Biochemist: A loop proline, with a valine and a leucine right after it, marks this site on a bacterial FRG domain-containing protein.

The target sequence is: MTPKHLTVGSVDHIHQIFRAYRSHGRTGWWFRGQADSSWPLLPKAGRSEFHLPGDRSIKRFNTWCKQAIAYDQNLPDNTWERLAVAQHFGLATCLLDWTVNPLVAVYFACFEHQDTEAAVYCFDPKTFVNENVLDLEELKCNGIGFIPRAISQRVINQRAVFTVHLPPTEEIKVQASPVLTDHPNLVKLSIPSTLKADLLKMTSDYGIDSVTLFPDLEGLSKHFNWETKLMSARKTAA

The starting minibinder, 73 residues long, is: SGRWRFLIFLARKPGFEEAREEAEALFFLLRIARESGSPRLRRKVEALLRDLERRLRRRATPADYAEFEREER

Predicted complex (target, then binder):
Amino acid sequence: MTPKHLTVGSVDHIHQIFRAYRSHGRTGWWFRGQADSSWPLLPKAGRSEFHLPGDRSIKRFNTWCKQAIAYDQNLPDNTWERLAVAQHFGLATCLLDWTVNPLVAVYFACFEHQDTEAAVYCFDPKTFVNENVLDLEELKCNGIGFIPRAISQRVINQRAVFTVHLPPTEEIKVQASPVLTDHPNLVKLSIPSTLKADLLKMTSDYGIDSVTLFPDLEGLSKHFNWETKLMSARKTAA
Amino acid sequence: SGRWRFLIFLARKPGFEEAREEAEALFFLLRIARESGSPRLRRKVEALLRDLERRLRRRATPADYAEFEREER
Repeated sequence: MTPKHLTVGSVDHIHQIFRAYRSHGRTGWWFRGQADSSWPLLPKAGRSEFHLPGDRSIKRFNTWCKQAIAYDQNLPDNTWERLAVAQHFGLATCLLDWTVNPLVAVYFACFEHQDTEAAVYCFDPKTFVNENVLDLEELKCNGIGFIPRAISQRVINQRAVFTVHLPPTEEIKVQASPVLTDHPNLVKLSIPSTLKADLLKMTSDYGIDSVTLFPDLEGLSKHFNWETKLMSARKTAA
Repeated sequence: SGRWRFLIFLARKPGFEEAREEAEALFFLLRIARESGSPRLRRKVEALLRDLERRLRRRATPADYAEFEREER
């Protein structure tokens, strides 16, 4: 079974698409925006820049945890929650970021790389990490859901959730359910580069911008620069 | 054929929609257990599937059993 592919034709069209792919709190359909549709759907640890032979990303994470105590004495005792903390602080891990808010995914697909075709992926993971059942060190999977506890305002504002990929170099495999014989649980939405500006305006109108997603001076500065670019473009067009 | 045929049959019936979602999640997890090569994880998931099947059998009607038997050879 292969992912379903759709090309987005307009702002109205992407709204119609999202009616069919809905989250239910933190479950149901999840969304991920990528500014270039050719980028692999892989966590950082699976990308060539960060990948180590023999799937040593878990060993790197364990070493990070031992050293991280010197910086934060309140790290969670639970290995899965520590993994979420490591991901939050930028460690290249086996976690791939998703959001339950489709407009946040659209923002990330459209904010940068204005001349490239983007993608928004819609994914229903169907099953989730249960820390009493799954042991990180023995697990092999390509897209099990992981719902972290809120770690920071940034995680809350982006409504972030994760898929787990072990080894991290394997993309999601869409497989038939023995119970349901219906559509694939992964959908790729291709976004033409010419639509990015309109989609960014739409997300801004709904309150999705760098200020709300990054509530710090960096996010404020990104927002002001984006507005300045719009003002500059309007001044040129007039 | 499969040891879970009656569970799958019941999970597909009208009125079993929440059980359908639970069954689907457990079958995806069973595949993960198989790929991971963990007998411990597989046993845990199979126990959860057995528990679900037991709960669904308590809700199944004589008509459900008769329908299932007709679908067998």

How do they meet?

Structural biologist: Every structure and outcome here is a computed prediction, with nothing measured in a lab. The binder's helix 1 meets the target's Pro178 and Val179, helix 2 runs past Lys126, Thr127 and Ile144, and helix 3 covers Val133 and Leu134. Residues numbered above 100 always belong to the target, and mutations are always in the binder.

Biochemist: In helix 3, Arg40 forms a salt bridge with Glu138, while Lys44 rests on Val133 and hydrogen-bonds to the Asn132 backbone. Explain what R40I/K44L does to binding.

Structural biologist: It greatly impairs predicted binding, and no reliable bound arrangement emerges. Aliphatic side chains can make neither polar interaction, which probably explains the loss.

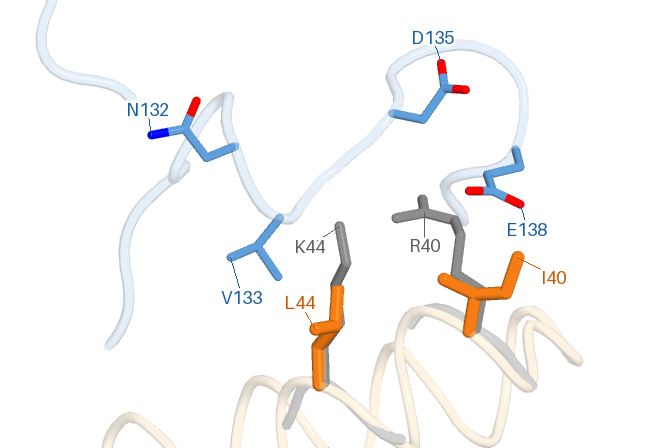
R40I/K44L overlaid on the earlier pose near Asn132, Val133 and Glu138, with old side chains gray, new ones orange and target residues blue. Here and below, any dashes link polar atoms that lie close in one sampled model; the description keeps to bonds found in a majority of the models.

Biochemist: In helix 2, Glu24 pairs with Lys126 and hydrogen-bonds to Ser177, Ala25 sits against Thr127, and Phe27 covers Pro178 and Val179. Is E24G/A25G/F27M stronger or weaker?

Structural biologist: Much weaker in the prediction, with no convincing placement. The glycines remove side-chain contacts and may also loosen the helix, though methionine's share is unknown.

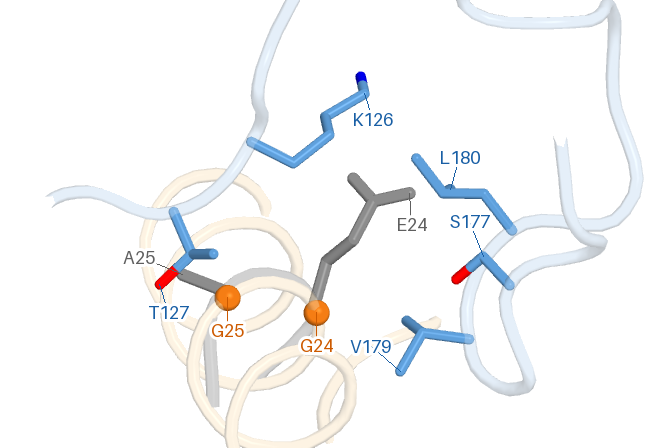
E24G/A25G overlaid on the earlier pose beside the target's Lys126, Thr127 and Ser177.

Biochemist: Phe28 lies against Lys126, Thr127 and Ser177, and Glu35 only grazes Lys140 and Gln175. How would E24V/F28W/E35W, which also replaces Lys126's charge partner, change the interaction?

Structural biologist: It is predicted to weaken it sharply, leaving the binder's position uncertain. Valine cannot keep Glu24's polar bonds, and the tryptophans may be too bulky.

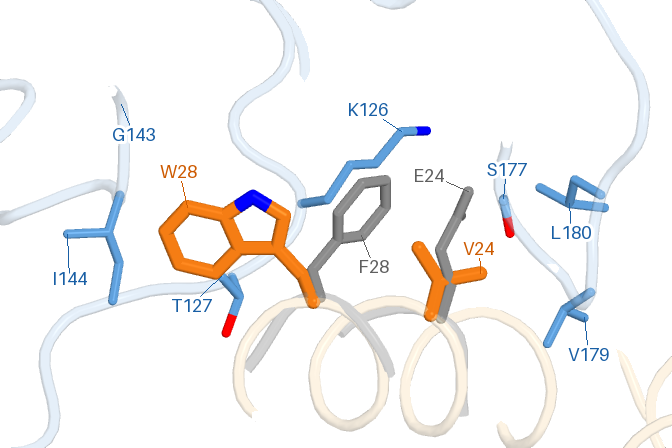
F28W/E24V overlaid on the earlier pose near the target's Lys126, Thr127 and Ser177.

Biochemist: Ile32 nestles against the strand residues Cys141 and Ile144. Ser36 touches Leu139 and hydrogen-bonds to the Lys140 backbone, beside the lightly engaged Glu35. Rate I32E/E35Y/S36H: helps, hurts, or neutral?

Structural biologist: It hurts predicted binding badly, and no dependable complex results. Putting a charge on a hydrophobic patch is a likely cost, and histidine may not fit where serine does.

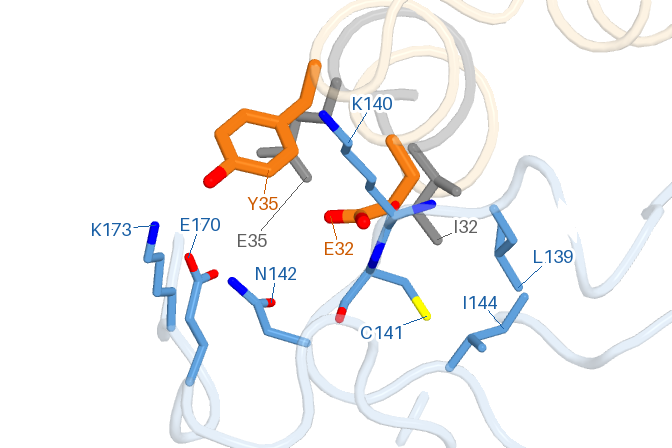
I32E/E35Y overlaid on the earlier pose near the target's Lys140, Cys141 and Ile144.

Biochemist: Ala25 touches Thr127 and bonds to it through the binder's backbone, while Leu41 in helix 3 contacts Val133 and Leu134. Does A25S/L41F leave binding intact?

Structural biologist: Yes, and it improves predicted binding, so this becomes the working design. Ser25 keeps alanine's contacts and adds hydrogen bonds to Thr127 and the Lys126 backbone. Phe41 meets the same residues as leucine. The hydroxyl, the broader hydrophobic surface or both could be responsible.

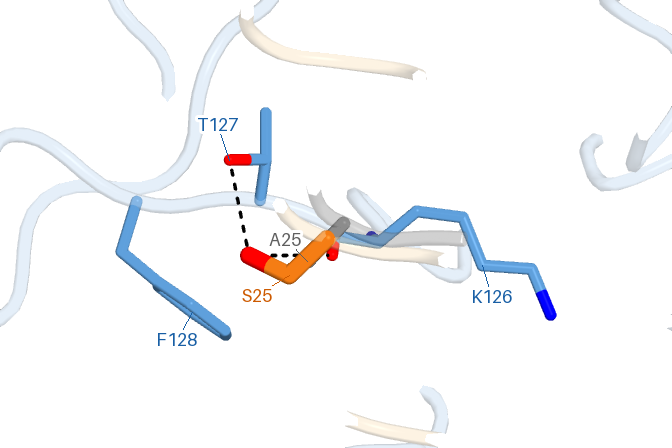
A25S beside the target's Lys126, Thr127 and Phe128.

Biochemist: E21Q/S25V/F41L changes those residues facing Thr127 and Val133, plus Glu21, which has no lasting target contact. What does it do to binding?

Structural biologist: It severely impairs modelled binding, with no trustworthy pose. Valine lacks serine's hydroxyl, and its branching may crowd the target's backbone, but the other mutations could contribute.

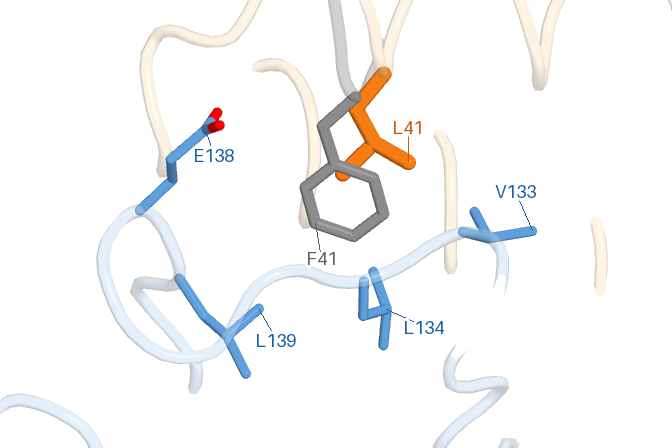
F41L beside the target's Val133, Leu134 and Leu139.

Biochemist: Arg12 in helix 1 hydrogen-bonds to the backbone of Pro178 and Val179, Arg20 leans on Val179 and Leu180, and Glu35 still skims Lys140 and Gln175. Pick the word for R12L/R20K/E35D: stronger or weaker?

Structural biologist: Weaker by a wide predicted margin, and the binder cannot be placed reliably. Leucine's side chain donates no hydrogen bonds, so the hold on the proline loop plausibly suffers.

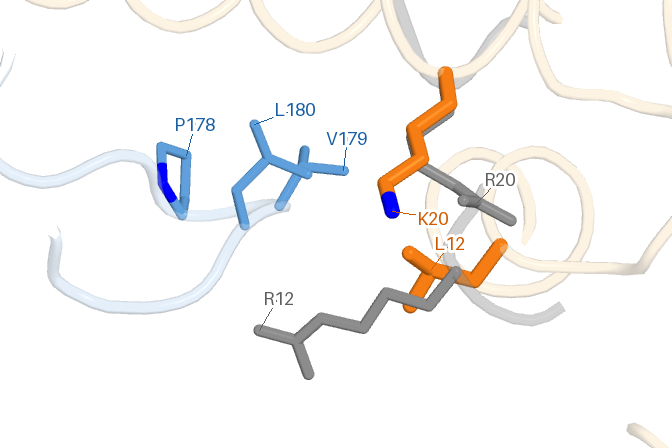
R12L/R20K beside the target's Pro178, Val179 and Leu180.

Biochemist: Phe27 covers Pro178 and Val179, Phe28 meets Lys126, Thr127 and Ser177, and Arg31 lies against Gln175. How would F27L/F28I/R31E change the interaction?

Structural biologist: It is expected to strengthen it, and all three join the working design. Leu27 keeps Pro178, while Ile28 reaches Lys126, Thr127, Gln175 and Pro178. Glu31 only brushes Lys173, but Glu35 gains a salt bridge to it, and Ser38 settles against Glu138. Arg12 loses its bond to Pro178, and Glu24 its contact with Leu180. Smaller hydrophobic residues may seat the helix better, and removing a positive charge near Lys173 may help.

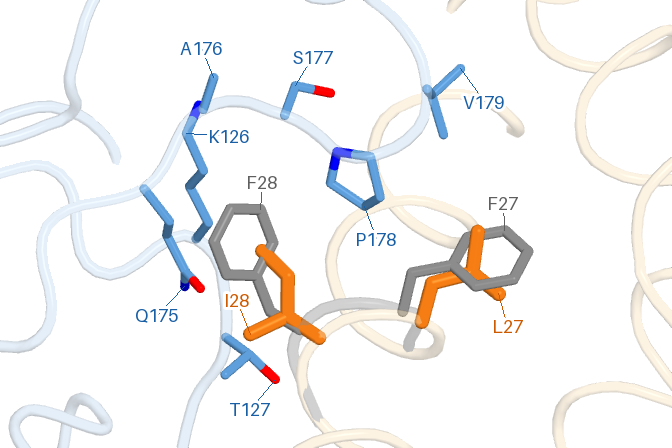
F28I/F27L beside the target's Lys126, Thr127, Gln175 and Pro178.

Biochemist: Ser25 still bonds to Lys126 and Thr127, and Phe41 still covers Val133 and Leu134. How do you rate S25V/F41L on this background?

Structural biologist: It hurts predicted binding heavily, with no clear docking, even with Glu21 retained. Since the starting design accommodates Leu41, I suspect Val25, although neither mutation is tried alone.

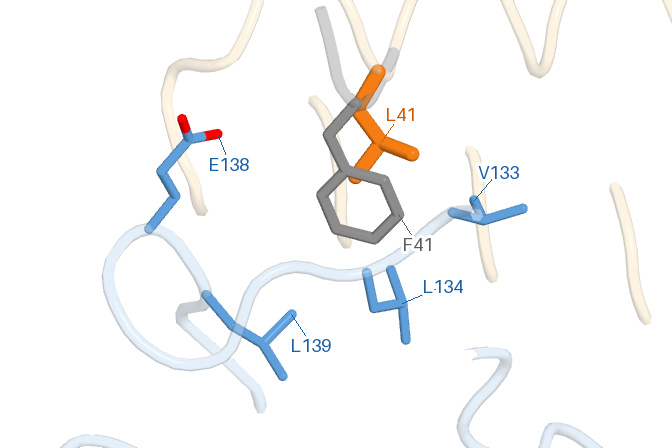
F41L near the target's Val133, Leu134 and Glu138.

Biochemist: Arg40 now pairs with Asp135 and Glu138, Phe41 sits on Val133 and Leu134, and Lys44 bonds to the Asn132 backbone. Does R40I/F41Y/K44H leave binding intact?

Structural biologist: No, computed binding falls steeply, and the complex is poorly defined. As with R40I/K44L, this acidic stretch of the target loses its charge partner, a plausible shared cause. Tyrosine's hydroxyl may also suit the hydrophobic patch poorly.

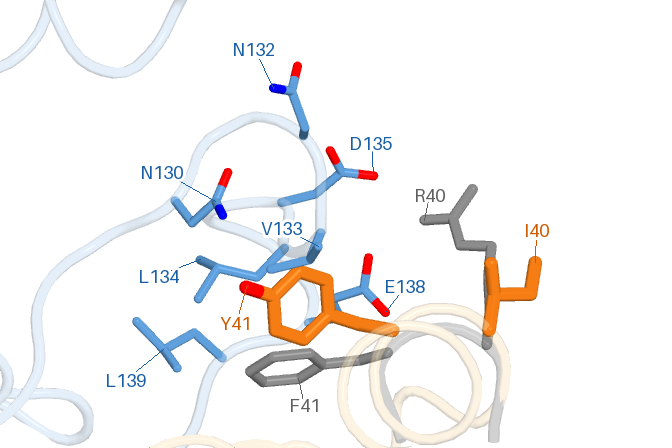
F41Y/R40I overlaid on the earlier pose near the target's Val133, Leu134, Asp135 and Glu138.

Biochemist: Arg12 touches Val179 and bonds to its backbone, and Leu27 rests on Pro178. Explain what R12E/L27T does.

Structural biologist: It strongly impairs predicted binding, leaving no credible placement. Glutamate cannot donate arginine's hydrogen bond, and threonine offers the proline less hydrophobic surface, so either could loosen that end of the interface.

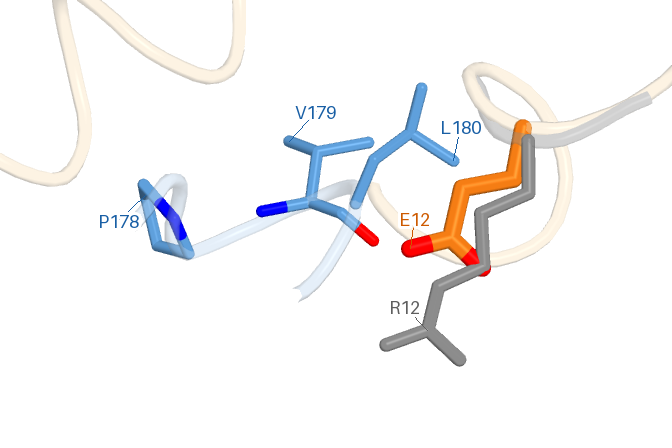
R12E overlaid on the earlier pose beside the target's Pro178, Val179 and Leu180.

Biochemist: Neither Glu21 in helix 2 nor Glu53 in helix 3 touches the target consistently. Is E21K/E53A stronger or weaker?

Structural biologist: Stronger in the prediction, and both enter the working design. Lys21 and Ala53 make no steady contact either, so contacts do not explain the gain. A more positive overall charge or a steadier helix might.

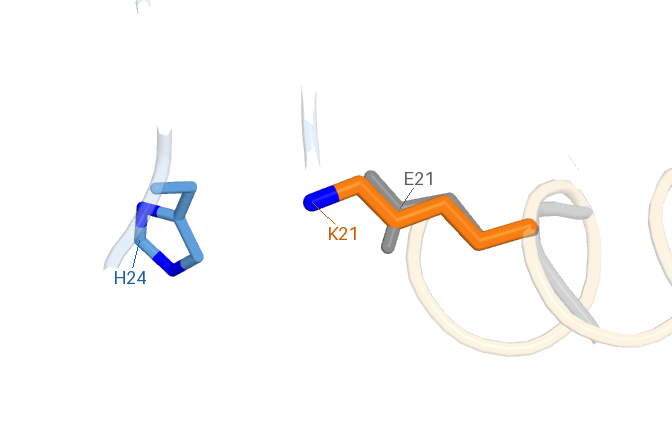
The binder's E21K shown with the target's His24.

Biochemist: Ser25 hydrogen-bonds to Lys126 and Thr127, and Ile32 contacts Ile144. How would S25Y/I32N change the interaction?

Structural biologist: It would weaken it greatly, by prediction, and the binder shifts. Tyr25 lies against Thr127, Val129, Asn130 and Val133, bonding to the Asn130 backbone. Asn32 touches Cys141 and Lys173 and bonds to Gln175 and the Asn142 backbone. The binder's Leu26 and Leu29 gain hydrophobic contacts, but Ile8 and Arg12 let go of Val179. The new contacts apparently cannot repay the loss of the original seating.

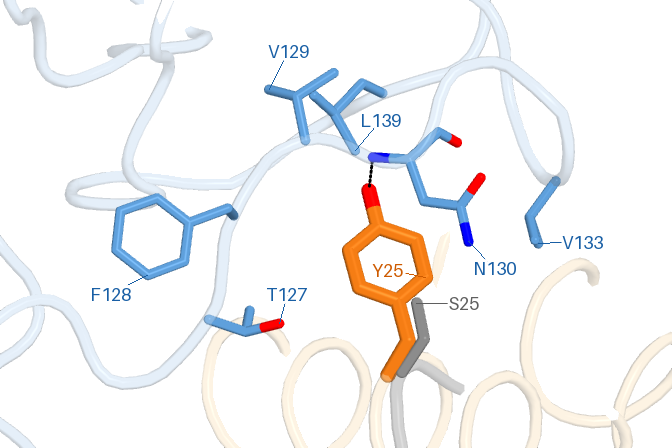
S25Y near the target's Thr127, Val129, Asn130 and Val133, with the old binder overlaid on the new pose.

Biochemist: In the working design, Glu24 pairs with Lys126 and bonds to Ser177. Ile28 sits among Lys126, Thr127, Gln175 and Pro178, and Glu31 now forms a salt bridge with Lys173. Does E24D/I28E/E31R help, hurt, or neither?

Structural biologist: It hurts predicted binding, though less drastically. Asp24 keeps the Ser177 bond and touches Leu180 but loses the salt bridge, probably through its shorter reach. Glu28 retains only Lys126 and Thr127, and Arg31 rests on Gln175 instead of pairing with Lys173. Arg12's bond to Val179 and Leu27's contact with Pro178 also disappear, suggesting that both charge pairing and loop coverage suffer.

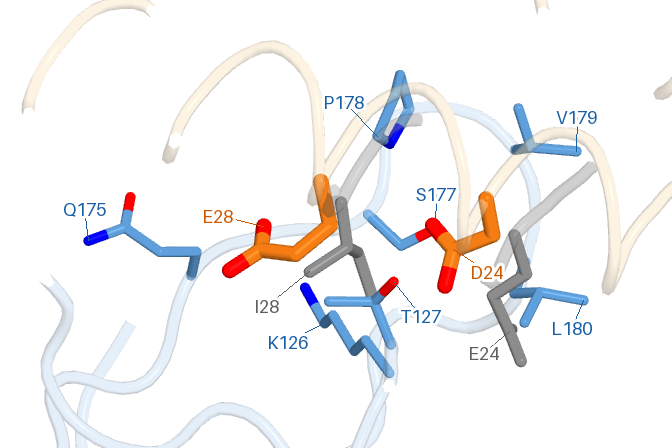
E24D/I28E beside the target's Lys126, Thr127, Ser177 and Pro178.

Biochemist: Arg20 lies along Val179 and Leu180, Ile28 reaches from Thr127 to Pro178, and Ser38, in a binder loop, hydrogen-bonds to Glu138. Does binding survive R20Q/I28V/S38I intact?

Structural biologist: No, it is predicted to be far weaker, with no settled pose. Isoleucine removes the hydroxyl facing Glu138, while the shorter residues at 20 and 28 may leave gaps.

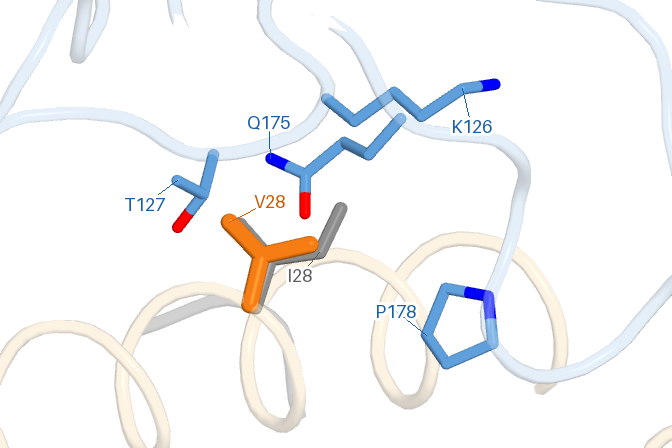
I28V overlaid on the earlier pose near the target's Lys126, Thr127, Gln175 and Pro178.

Biochemist: With Ser25 bonded to Thr127 and the Lys126 backbone, and Glu31 paired with Lys173, what does S25D/E31G do to binding?

Structural biologist: It impairs modelled binding severely, and the binder's position is unresolved. Aspartate probably cannot replace serine as a hydrogen-bond donor, while glycine gives up the salt bridge and may destabilize the helix.

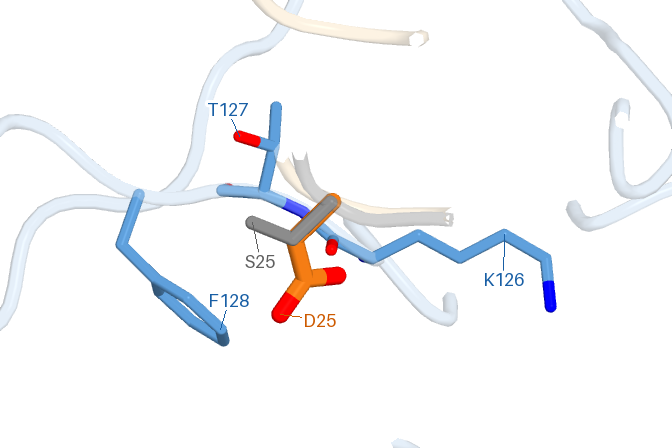
S25D overlaid on the earlier pose beside the target's Lys126, Thr127 and Phe128.

Biochemist: Which design comes out best overall?

Structural biologist: The one carrying E21K/A25S/F27L/F28I/R31E/L41F/E53A. Its predicted binding is far better than the starting design's, and its interface is modelled with confidence.

Its sequence is: SGRWRFLIFLARKPGFEEARKEAESLLILLEIARESGSPRFRRKVEALLRDLARRLRRRATPADYAEFEREER

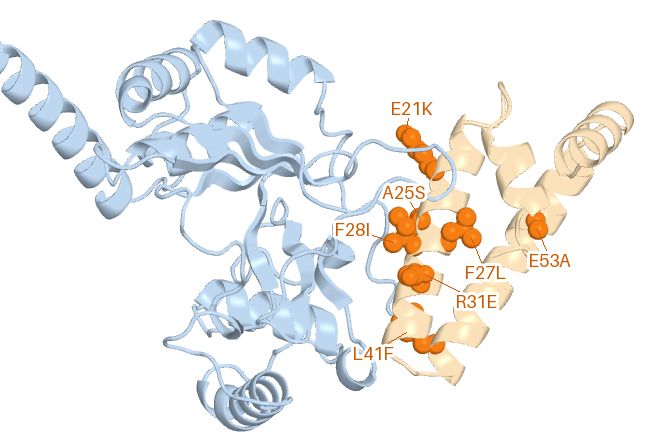
The whole final complex, with the target pale blue, the binder pale orange and side chains that differ from the start as orange spheres.

Biochemist: So what does this target want from a binder?

Structural biologist: Along helix 2, the predictions favor a small hydrogen-bond donor, Ser25, against Lys126 and Thr127, with medium-sized hydrophobic residues nearby: Leu27 and Ile28 on Pro178, and Ile32 on Ile144. They favor glutamates facing the lysines, at 24 for Lys126 and at 31 and 35 for Lys173.

On one flank, Ile8, Arg12 and Arg20 hold the loop around Val179. On the other, Ser36 and Ser38 bond to the Lys140 backbone and Glu138, Phe41 covers Val133 and Leu134, Arg40 pairs with Asp135 and Glu138, and Lys44 reaches the Asn132 backbone.

Because the mutations come in groups, each single preference is an inference. Still, the predictions disfavor bulky, branched or acidic residues at 25, polar replacements at 27, 28 and 32, glycines along the contact helix, and giving up the arginines at 12 and 40.